Designing an antibody Fv against an actinomycete peptidase inhibitor family I36 protein

Target: MTKKLHAALVTAAAAAALLAAPGASAQAVADGYDRCPADHYCLFSGLDGTGDIVALQDDTPNLAAVGMDDRAKSDWNRTGYWINLWSDADYTGCMAVTSPGGKGNFFSSFRDFFSSVEIDEPNGMSC

Starting design, numbered sequentially along each chain: VH: EVQLQQSGPELEKPGASVKISCKASGYTFTGYQINWVKQSNGKSLEWIGNIEPLLGVTSYNQKFKGRATLTVDKSSSTAYMQLKSLTSEDSAVYYCARASLNQPFFAYWGQGTTLTVSS VL: DIQMTQSPASLSASVGETVTITCRASKNINNYLAWYQQKQGKSPQLLVYNANNLKEGVPSRFSGSGSGTQFSLKINSLQPEDFGSYYCQHYYDDLYTFGGGTKLEIK

Predicted starting complex, target first:
């Protein structure tokens, strides 16, 4: 397994959501993929960009710290980078990848599966 | 560069089995699903099934369930499709195609493998 | 099972014309539809994904539209290299079905 060293800060991923206008609905956020800010990698707890969102710009060694561990069902990669998705924390276990600009639902076998994320060049090592 | 290189043409008799390979290169093999597609008479496309190499999970078109078997060899980055109990209706070109984790459409295709089943 | 009905089955057109190929899904597939082009003797190639997104490198004279159950591929200002076969495909809910195909021939 080849791991790249990252100069990233400690897990500082923040959930970012665009709030709907107060008079339009009672929901805390708009639904769907459009909640994903530009230049972020977003994970969604629901299909089709629904549910809870986390918006990441840095490697995230433990998705539990941002409330998305083993919960993501869809994503949108609005970065210019390949994204590595790991089954276990600290970039361990099995690795899957998504391409720059990629958006959609994970294959059913990969829903609720991932525990860490690297925002960088994909690596050839996997389980 | 992503490449899917399929094994060469096959000539078989009715009742036989065939195993077609699809060797992947230029990407992380276990990060992507391999799909198999049949093209009959140079026209009709039918999805046969897919395999997710990381976990070995398979799904099949009901039409091919029980006759097609999809496998992978992760150490050689190769996917296989075995088709048994061949008939002349199985004469076709067979393709492998790659789908990504969250973009299940087929952006990369193998060159195709021609199977001829003659009585 | 989701059926895909593609029309027309064949189409003759001249260079410079605009053509439209349609697909109907038997069930709502949201935008989970792709279009492929296949030239004689070659593998299919992706043109459009998620109903209306052009694959990188595909000329802008191609466009996809639709959602739900009705989808179209439009080719503006047809060029000689556009002749061949076209297929729609859904990928809703981890299953895949192709349309019957449209053979686009030069008039």
């Amino acid at each position: 397994m080849t791991k790249k060293l990252h100069a990233a800060l400690v897990t500082a991923a923040a959930a970012a959501a665009l709030l709907a206008a107060p008079g339009a609905s009672a929901q805390a956020v708009a639904d769907g993929y459009d909640r994903c800010p530009a230049d972020h990698y977003c994970l969604f707890s629901g299909l089709d960009g629904t549910g809870d969102i986390v918006a990441l710009q840095d490697d995230t060694p433990n998705l539990a710290a941002v409330g998305m561990d083993d919960r993501a069902k869809s994503d949108w990669n609005r970065t210019g980078y390949w994204i590595n998705l790991w089954s276990d924390a600290d970039y361990t276990g099995c690795m899957a990848v998504t391409s720059p600009g990629g958006k959609g639902n994970f294959f059913s076998s990969f829903r609720d599966f991932f525990s860490s994320v690297e925002i960088d060049e994909p690596n050839g090592m996997s389980c | 560069e992503v490449q899917l290189q399929q094994s060469g043409p096959e000539l078989e008799k009715p009742g036989a089995s065939v195993k077609i390979s699809c060797k992947a290169s230029g990407y992380t093999f276990t990060g992507y699903q391999i799909n198999w597609v049949k093209q009959s008479n140079g026209k009709s496309l039918e999805w046969i099934g897919n395999i997710e190499p990381l976990l070995g999970v398979t799904s099949y078109n009901q039409k091919f369930k029980g006759r097609a078997t999809l496998t992978v060899d992760k150490s050689s980055s190769t996917a296989y499709m075995q088709l048994k109990s061949l008939t002349s209706e199985d004469s076709a070109v067979y393709y492998c195609a790659r789908a990504s984790l969250n973009q299940p459409f087929f952006a990369y295709w193998g060159q195709g493998t021609t199977l001829t089943v003659s009585s | 099972d989701i059926q895909m009905t593609q029309s027309p089955a064949s189409l003759s057109a001249s260079v410079g014309e605009t053509v439209t190929i349609t697909c109907r899904a038997s069930k709502n597939i949201n935008n989970y539809l792709a279009w492929y082009q296949q030239k004689q003797g070659k593998s299919p190639q992706l043109l459009v994904y998620n109903a209306n997104n052009l694959k990188e490198g595909v000329p802008s004279r191609f466009s996809g539209s639709g959602s739900g159950t009705q989808f179209s591929l439009k080719i503006n200002s047809l060029q000689p290299e556009d002749f061949g076969s076209y297929y729609c495909q859904h990928y809703y809910d981890d299953l895949y079905t192709f349309g019957g195909g449209t053979k686009l021939e030069i008039k």

All structures and binding outcomes here are computed, not measured.

1. Can a mutant with heavy tyrosine 32 to valine and heavy alanine 99 to methionine match the starting design? No, predicted binding falls short. Heavy Met99 settles against target Phe107, but the smaller heavy Val32 loses target Val97, and light Asp94 loses its salt bridge to target Arg111. The losses may together outweigh the gain.

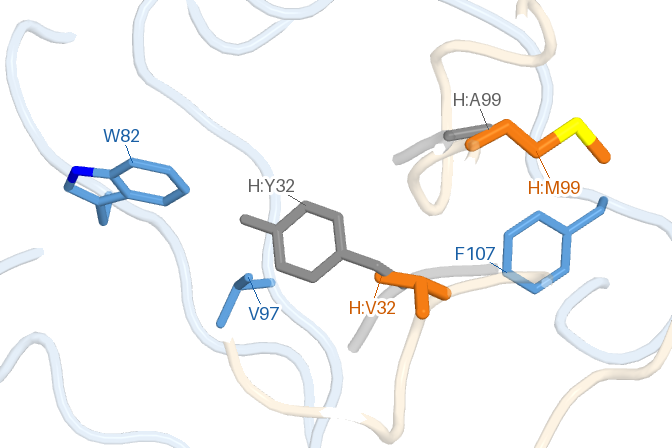
Heavy tyrosine 32 to valine and alanine 99 to methionine near target Trp82, Val97 and Phe107, with old side chains gray, new ones orange and target residues blue. Dashes in these pictures mark polar contacts in a single prediction; a bond that most other predictions lack is treated as absent in the text.

2. What is the verdict on heavy threonine 28 to histidine with heavy leucine 101 to tyrosine? Unfavourable, with weaker predicted binding. In CDR-H3, heavy Leu101 lay against target Phe106, Phe110 and Phe114. Tyrosine keeps these, adds target Leu85, Ala96, Val97 and Thr98, and hydrogen-bonds to target Asp75. Heavy His28, like threonine, only grazes the target. These contacts do not explain the decline.

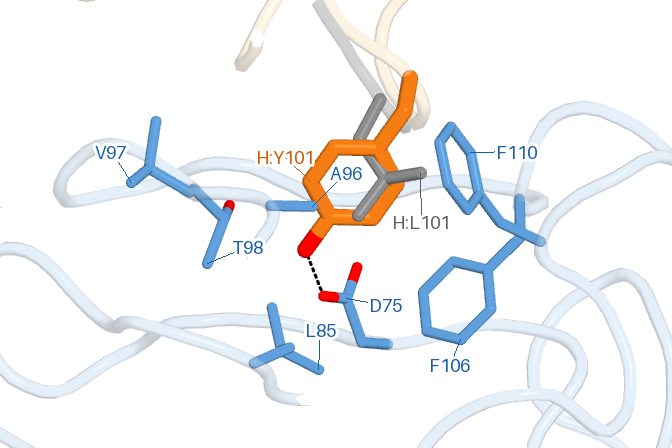
Heavy leucine 101 to tyrosine near target Asp75, Leu85, Phe106 and Phe110.

3. Should we worry about heavy asparagine 102 to lysine with heavy proline 104 to threonine? Yes, binding is predicted to worsen sharply. Heavy Asn102 hydrogen-bonded to target Asp75 and nestled against target Gly104 and Phe106; the mutant cannot be placed reliably at all. Lysine may be too long here, or losing proline may loosen CDR-H3.

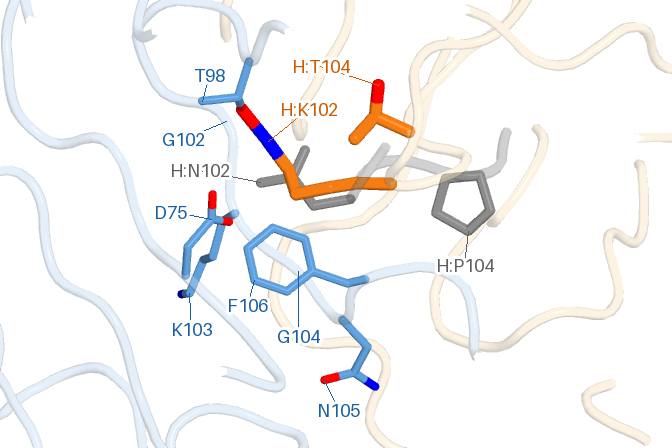
Heavy asparagine 102 to lysine and proline 104 to threonine near target Asp75, Gly104 and Phe106.

4. Is heavy tyrosine 32 to phenylalanine with heavy leucine 101 to methionine bad news? Yes, modelled binding suffers. Heavy Phe32 keeps target Val97 and adds target Trp82. Heavy Met101 touches more of the hydrophobic pocket than leucine did, but loses the backbone hydrogen bond to target Phe107, a possible cost.

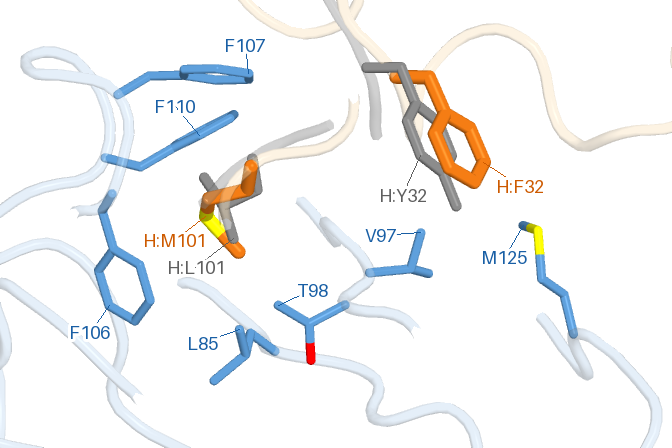
Heavy leucine 101 to methionine and tyrosine 32 to phenylalanine near target Val97, Phe107 and Phe110.

5. What happens with heavy serine 100 to aspartate and heavy asparagine 102 to serine? Predicted affinity falls. Heavy Asp100 gains a hydrogen bond to target Ser99, and heavy Ser102 bonds to target Asp75 and Thr98. However, serine packs less extensively, and heavy Leu101 loses its backbone bond to target Phe107, suggesting a less well seated loop.

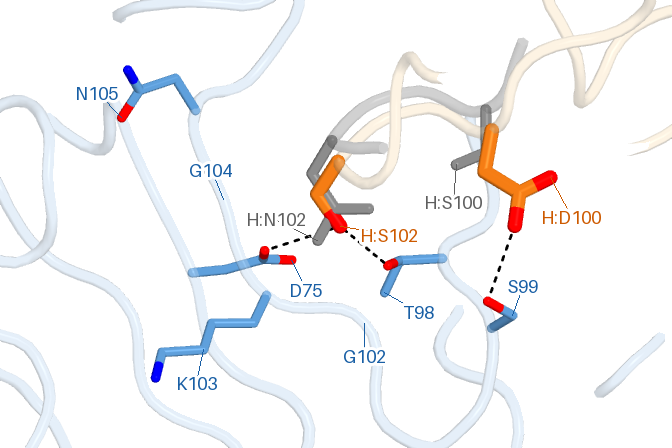
Heavy asparagine 102 to serine and serine 100 to aspartate near target Asp75, Thr98 and Ser99.

6. How do heavy leucine 54 to valine, heavy leucine 101 to phenylalanine and light asparagine 30 to lysine change engagement? They strengthen it in the model, making this the running best. Heavy Phe101 keeps leucine's contacts and backbone bond while extending to target Leu85, Ala96, Val97 and Thr98. Light Lys30 turns a glancing contact with target Asp48 into a salt bridge. Together these plausibly offset heavy Val54 losing target Phe110 and Cys127, and light Asp94 losing its salt bridge.

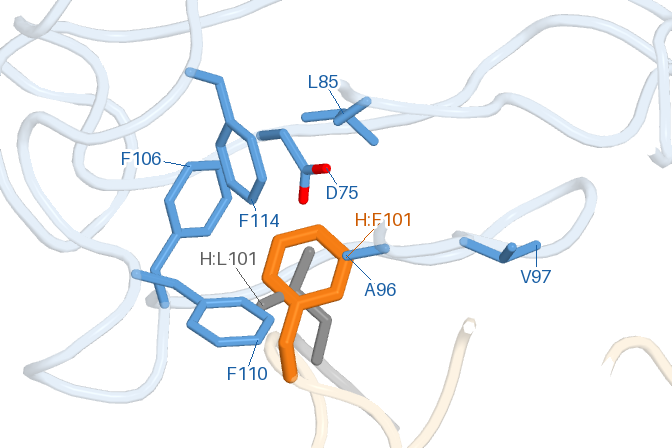
Heavy leucine 101 to phenylalanine near target Leu85, Phe106, Phe110 and Phe114.

7. Can heavy threonine 28 to tryptophan with heavy glutamate 52 to serine equal the running best? Yes, it is predicted to surpass it, and both edits stay. In CDR-H1, threonine rested only on target Gly124; heavy Trp28 also covers target Met95, Pro122 and Met125 and hydrogen-bonds to the target Gly124 backbone. Heavy Ser52 keeps target Phe110 while removing a charge beside that ring. Either edit could help.

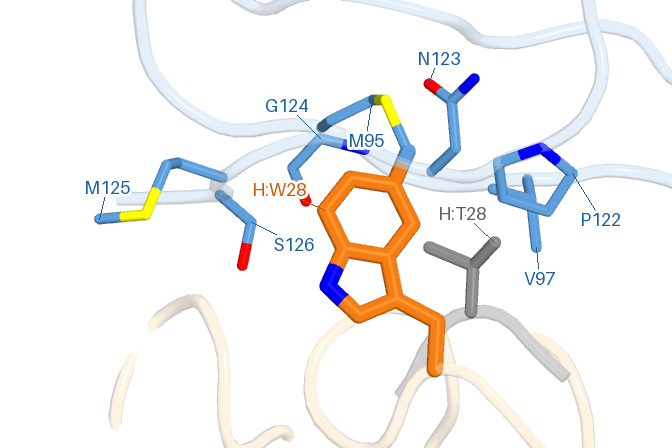
Heavy threonine 28 to tryptophan near target Met95, Pro122, Gly124 and Met125.

8. How should we judge heavy asparagine 50 to methionine with heavy valine 54 to tryptophan? Unfavourably: computed binding weakens. In CDR-H2, heavy Met50 meets target Phe107 as asparagine did. Heavy Trp54 keeps target Cys94 and spreads over target Gly93, Met95, Ser126 and Cys127, but leaves target Phe110. Why the broader contact fails to help is unclear.

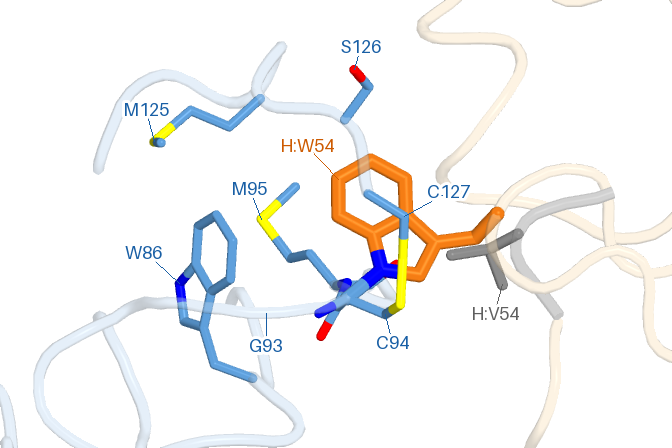
Heavy valine 54 to tryptophan near target Cys94, Met95 and Cys127.

9. Is there cause for concern in heavy tyrosine 32 to valine with light tyrosine 32 to glutamine? No, predicted binding barely moves, and the running best stands. Heavy Val32 lets go of target Val97, and light Gln32 loses tyrosine's hydrogen bonds to target Asp48 and Asn105. New packing elsewhere, on target Phe107 and Thr98, may compensate.

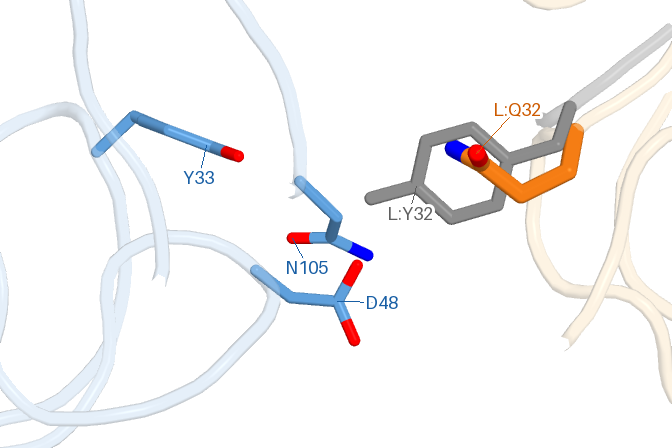
Light tyrosine 32 to glutamine near target Tyr33, Asp48 and Asn105.

10. Does heavy tyrosine 32 to phenylalanine with heavy serine 59 to isoleucine spell trouble? No, predicted binding rises, and this becomes the running best. Heavy Phe32 again adds target Trp82 to Val97, while heavy Ile59 presses on target Phe107, which serine only brushed. Both put nonpolar surface against aromatic rings, a likely shared benefit.

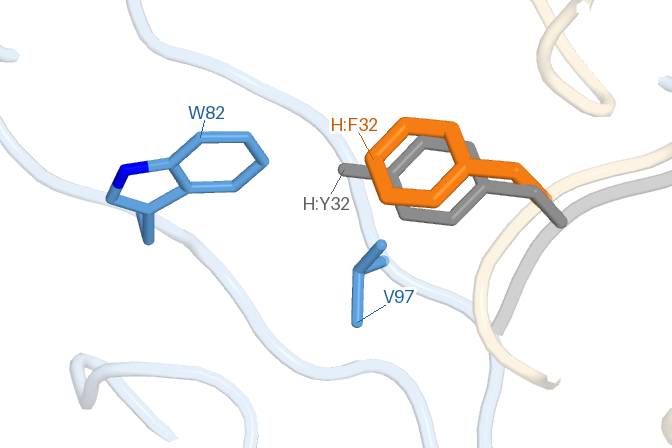
Heavy tyrosine 32 to phenylalanine near target Trp82 and Val97.

11. How does affinity respond to heavy glycine 31 to glutamine with heavy asparagine 102 to glycine? Predicted affinity drops steeply. Heavy Gln31 gains hydrogen bonds to the backbone of target Met95, Val97 and Met125. But heavy Gly102 surrenders asparagine's bonds to target Asp75 and Thr98 and its packing on target Phe106, and several CDR-H2 contacts vanish. Losing that polar anchor probably matters.

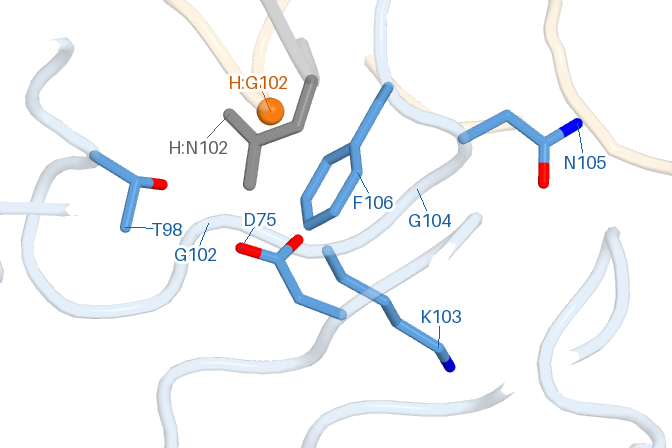
Heavy asparagine 102 to glycine near target Asp75, Thr98 and Phe106.

12. What do heavy leucine 55 to isoleucine and light tyrosine 96 to threonine do to engagement? They leave it about unchanged in the model, and neither is kept. Heavy Ile55 retains target Cys94 and Phe110 but loses target Phe113, while light Thr96 gives up a faint contact with target Phe107. Both losses appear peripheral.

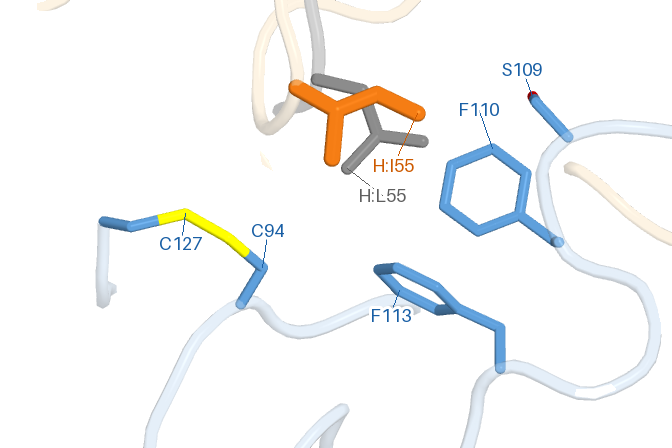
Heavy leucine 55 to isoleucine near target Cys94, Phe110 and Phe113.

13. Does heavy phenylalanine 101 to tyrosine with heavy asparagine 102 to aspartate clear the bar set by the running best? No, predicted binding falls far short. Heavy Tyr101 loses target Leu85, Val97, Phe106 and Phe114. Heavy Asp102 replaces a hydrogen-bond donor with a negative charge beside target Asp75. Repulsion and a hydroxyl ill suited to the pocket could both contribute.

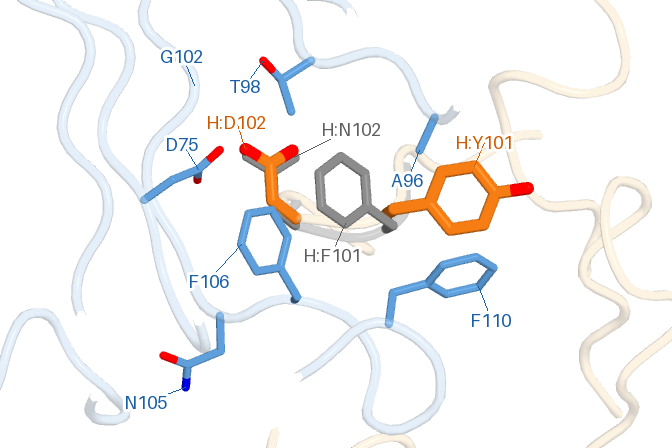
Heavy phenylalanine 101 to tyrosine and asparagine 102 to aspartate near target Asp75, Phe106 and Phe110.

14. What is the ruling on heavy glycine 56 to aspartate, heavy serine 100 to glutamate and light aspartate 93 to asparagine? Neutral: predicted binding is about the same, and the running best stays. None of the original residues held the target steadily. Only heavy Glu100 now does, hydrogen-bonding to target Ser99, perhaps gaining little over bonding to water.

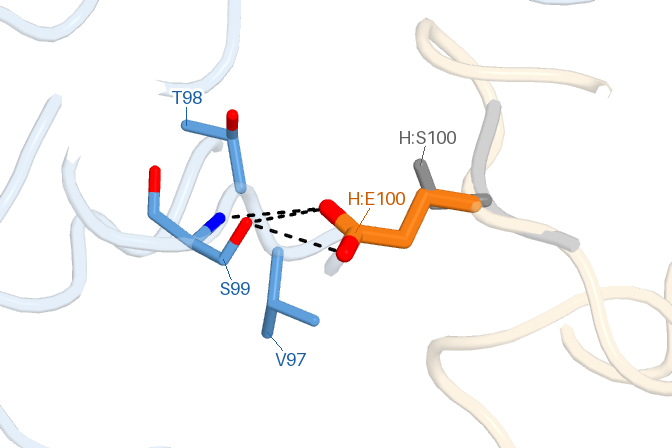
Heavy serine 100 to glutamate near target Val97, Thr98 and Ser99.

15. Need we worry about heavy phenylalanine 32 to tryptophan with heavy phenylalanine 101 to glutamine? Yes, binding is expected to be much weaker. Heavy Trp32 preserves the contacts with target Trp82 and Val97. Heavy Gln101 bonds to the backbone of target Val97 and Phe107 but loses packing on target Leu85, Val97, Phe106 and Phe114. A polar amide probably fills this greasy pocket poorly.

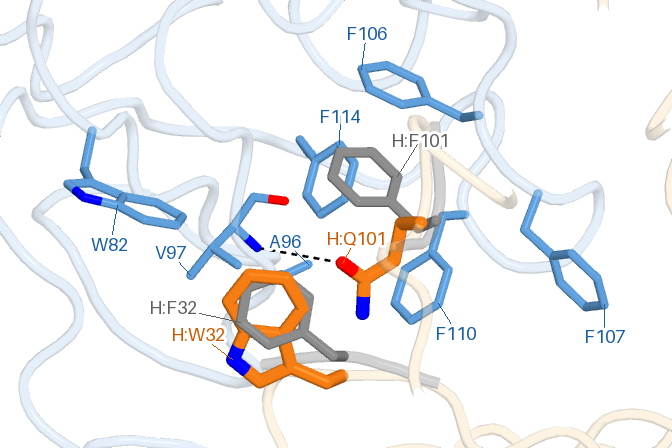
Heavy phenylalanine 101 to glutamine and phenylalanine 32 to tryptophan near target Trp82, Val97, Phe106 and Phe114.

16. Are heavy asparagine 102 to threonine, heavy glutamine 103 to tyrosine and light aspartate 94 to glutamate bad news? Yes, predicted binding suffers badly. Previously, heavy Asn102 bonded to target Asp75 and Thr98, heavy Gln103 lay against target Gly102, and light Asp94 bonded to target Ser108. No dependable pose emerges for the mutant, so we cannot apportion the blame.

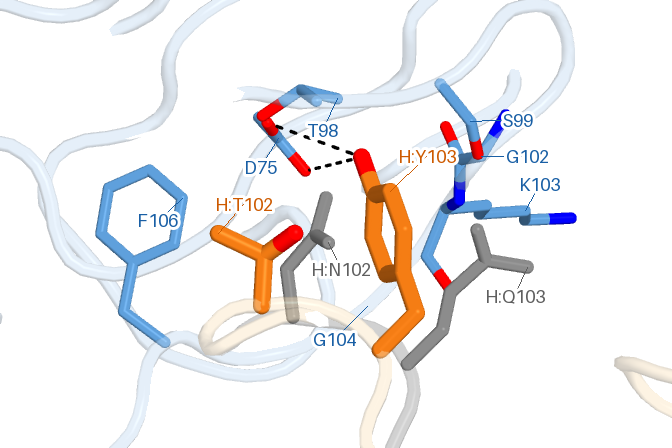
Heavy glutamine 103 to tyrosine and asparagine 102 to threonine near target Asp75, Thr98 and Gly102.

17. Which way does affinity move with heavy phenylalanine 101 to leucine and light asparagine 50 to valine? Predicted affinity falls. Heavy Leu101 keeps the target's phenylalanines and touches target Thr98, but loses target Leu85, Ala96 and Val97. Light Val50 drops only a slight contact with target Lys103, so an underfilled pocket seems the likelier cause.

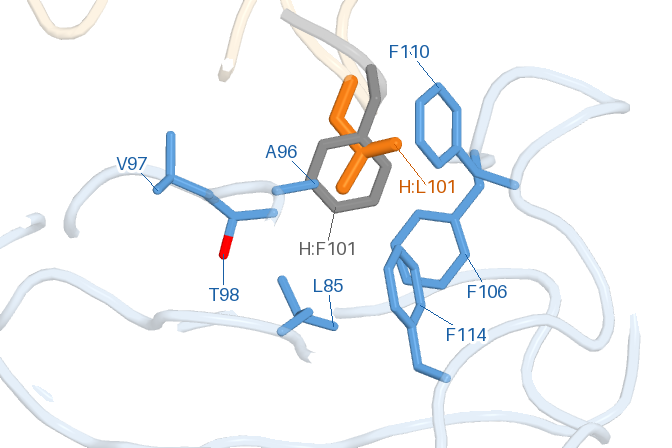
Heavy phenylalanine 101 to leucine near target Leu85, Ala96, Val97 and Phe106.

The overall best is mutant 10, which also carries the edits of mutants 6 and 7. It is predicted to bind far better than the start, with a confidently modelled interface.

Final design: VH: EVQLQQSGPELEKPGASVKISCKASGYWFTGFQINWVKQSNGKSLEWIGNISPVLGVTIYNQKFKGRATLTVDKSSSTAYMQLKSLTSEDSAVYYCARASFNQPFFAYWGQGTTLTVSS VL: DIQMTQSPASLSASVGETVTITCRASKNIKNYLAWYQQKQGKSPQLLVYNANNLKEGVPSRFSGSGSGTQFSLKINSLQPEDFGSYYCQHYYDDLYTFGGGTKLEIK

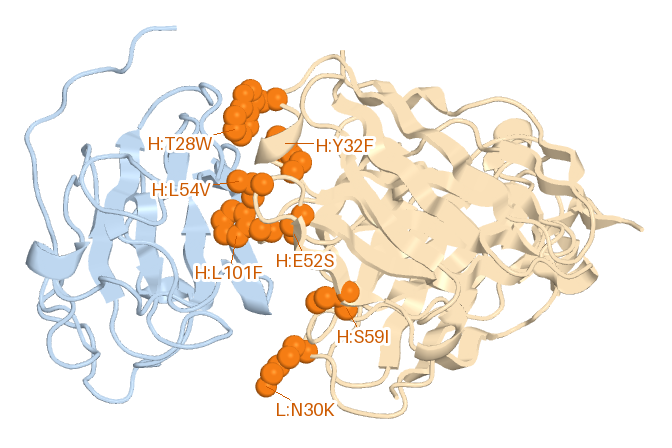
The whole final complex, with the target pale blue, the binder pale orange and side chains that differ from the start as orange spheres.

What, then, does this target want? Since edits always came in groups, each preference is an inference. The predictions favor phenylalanine at heavy 101, filling the pocket of target Leu85, Ala96, Val97, Phe106, Phe110 and Phe114 while bonding to the target Phe107 backbone. Beside it they favor asparagine at heavy 102, a neutral partner for target Asp75 and Thr98.

Around this core, they favor tryptophan at heavy 28 over target Met95 and Met125, phenylalanine at heavy 32 against target Trp82, and isoleucine at heavy 59 on target Phe107. Small serine at heavy 52 and aliphatic residues at heavy 54 and 55 suit the patch around target Phe110 and Cys94. Light Asp94 supplies hydrogen bonds to target Ser108, while light Tyr32 appears more replaceable.

The predictions argue against polar or smaller side chains at heavy 101, against replacing heavy Asn102, especially with a charge, and against assuming that more contact means tighter binding.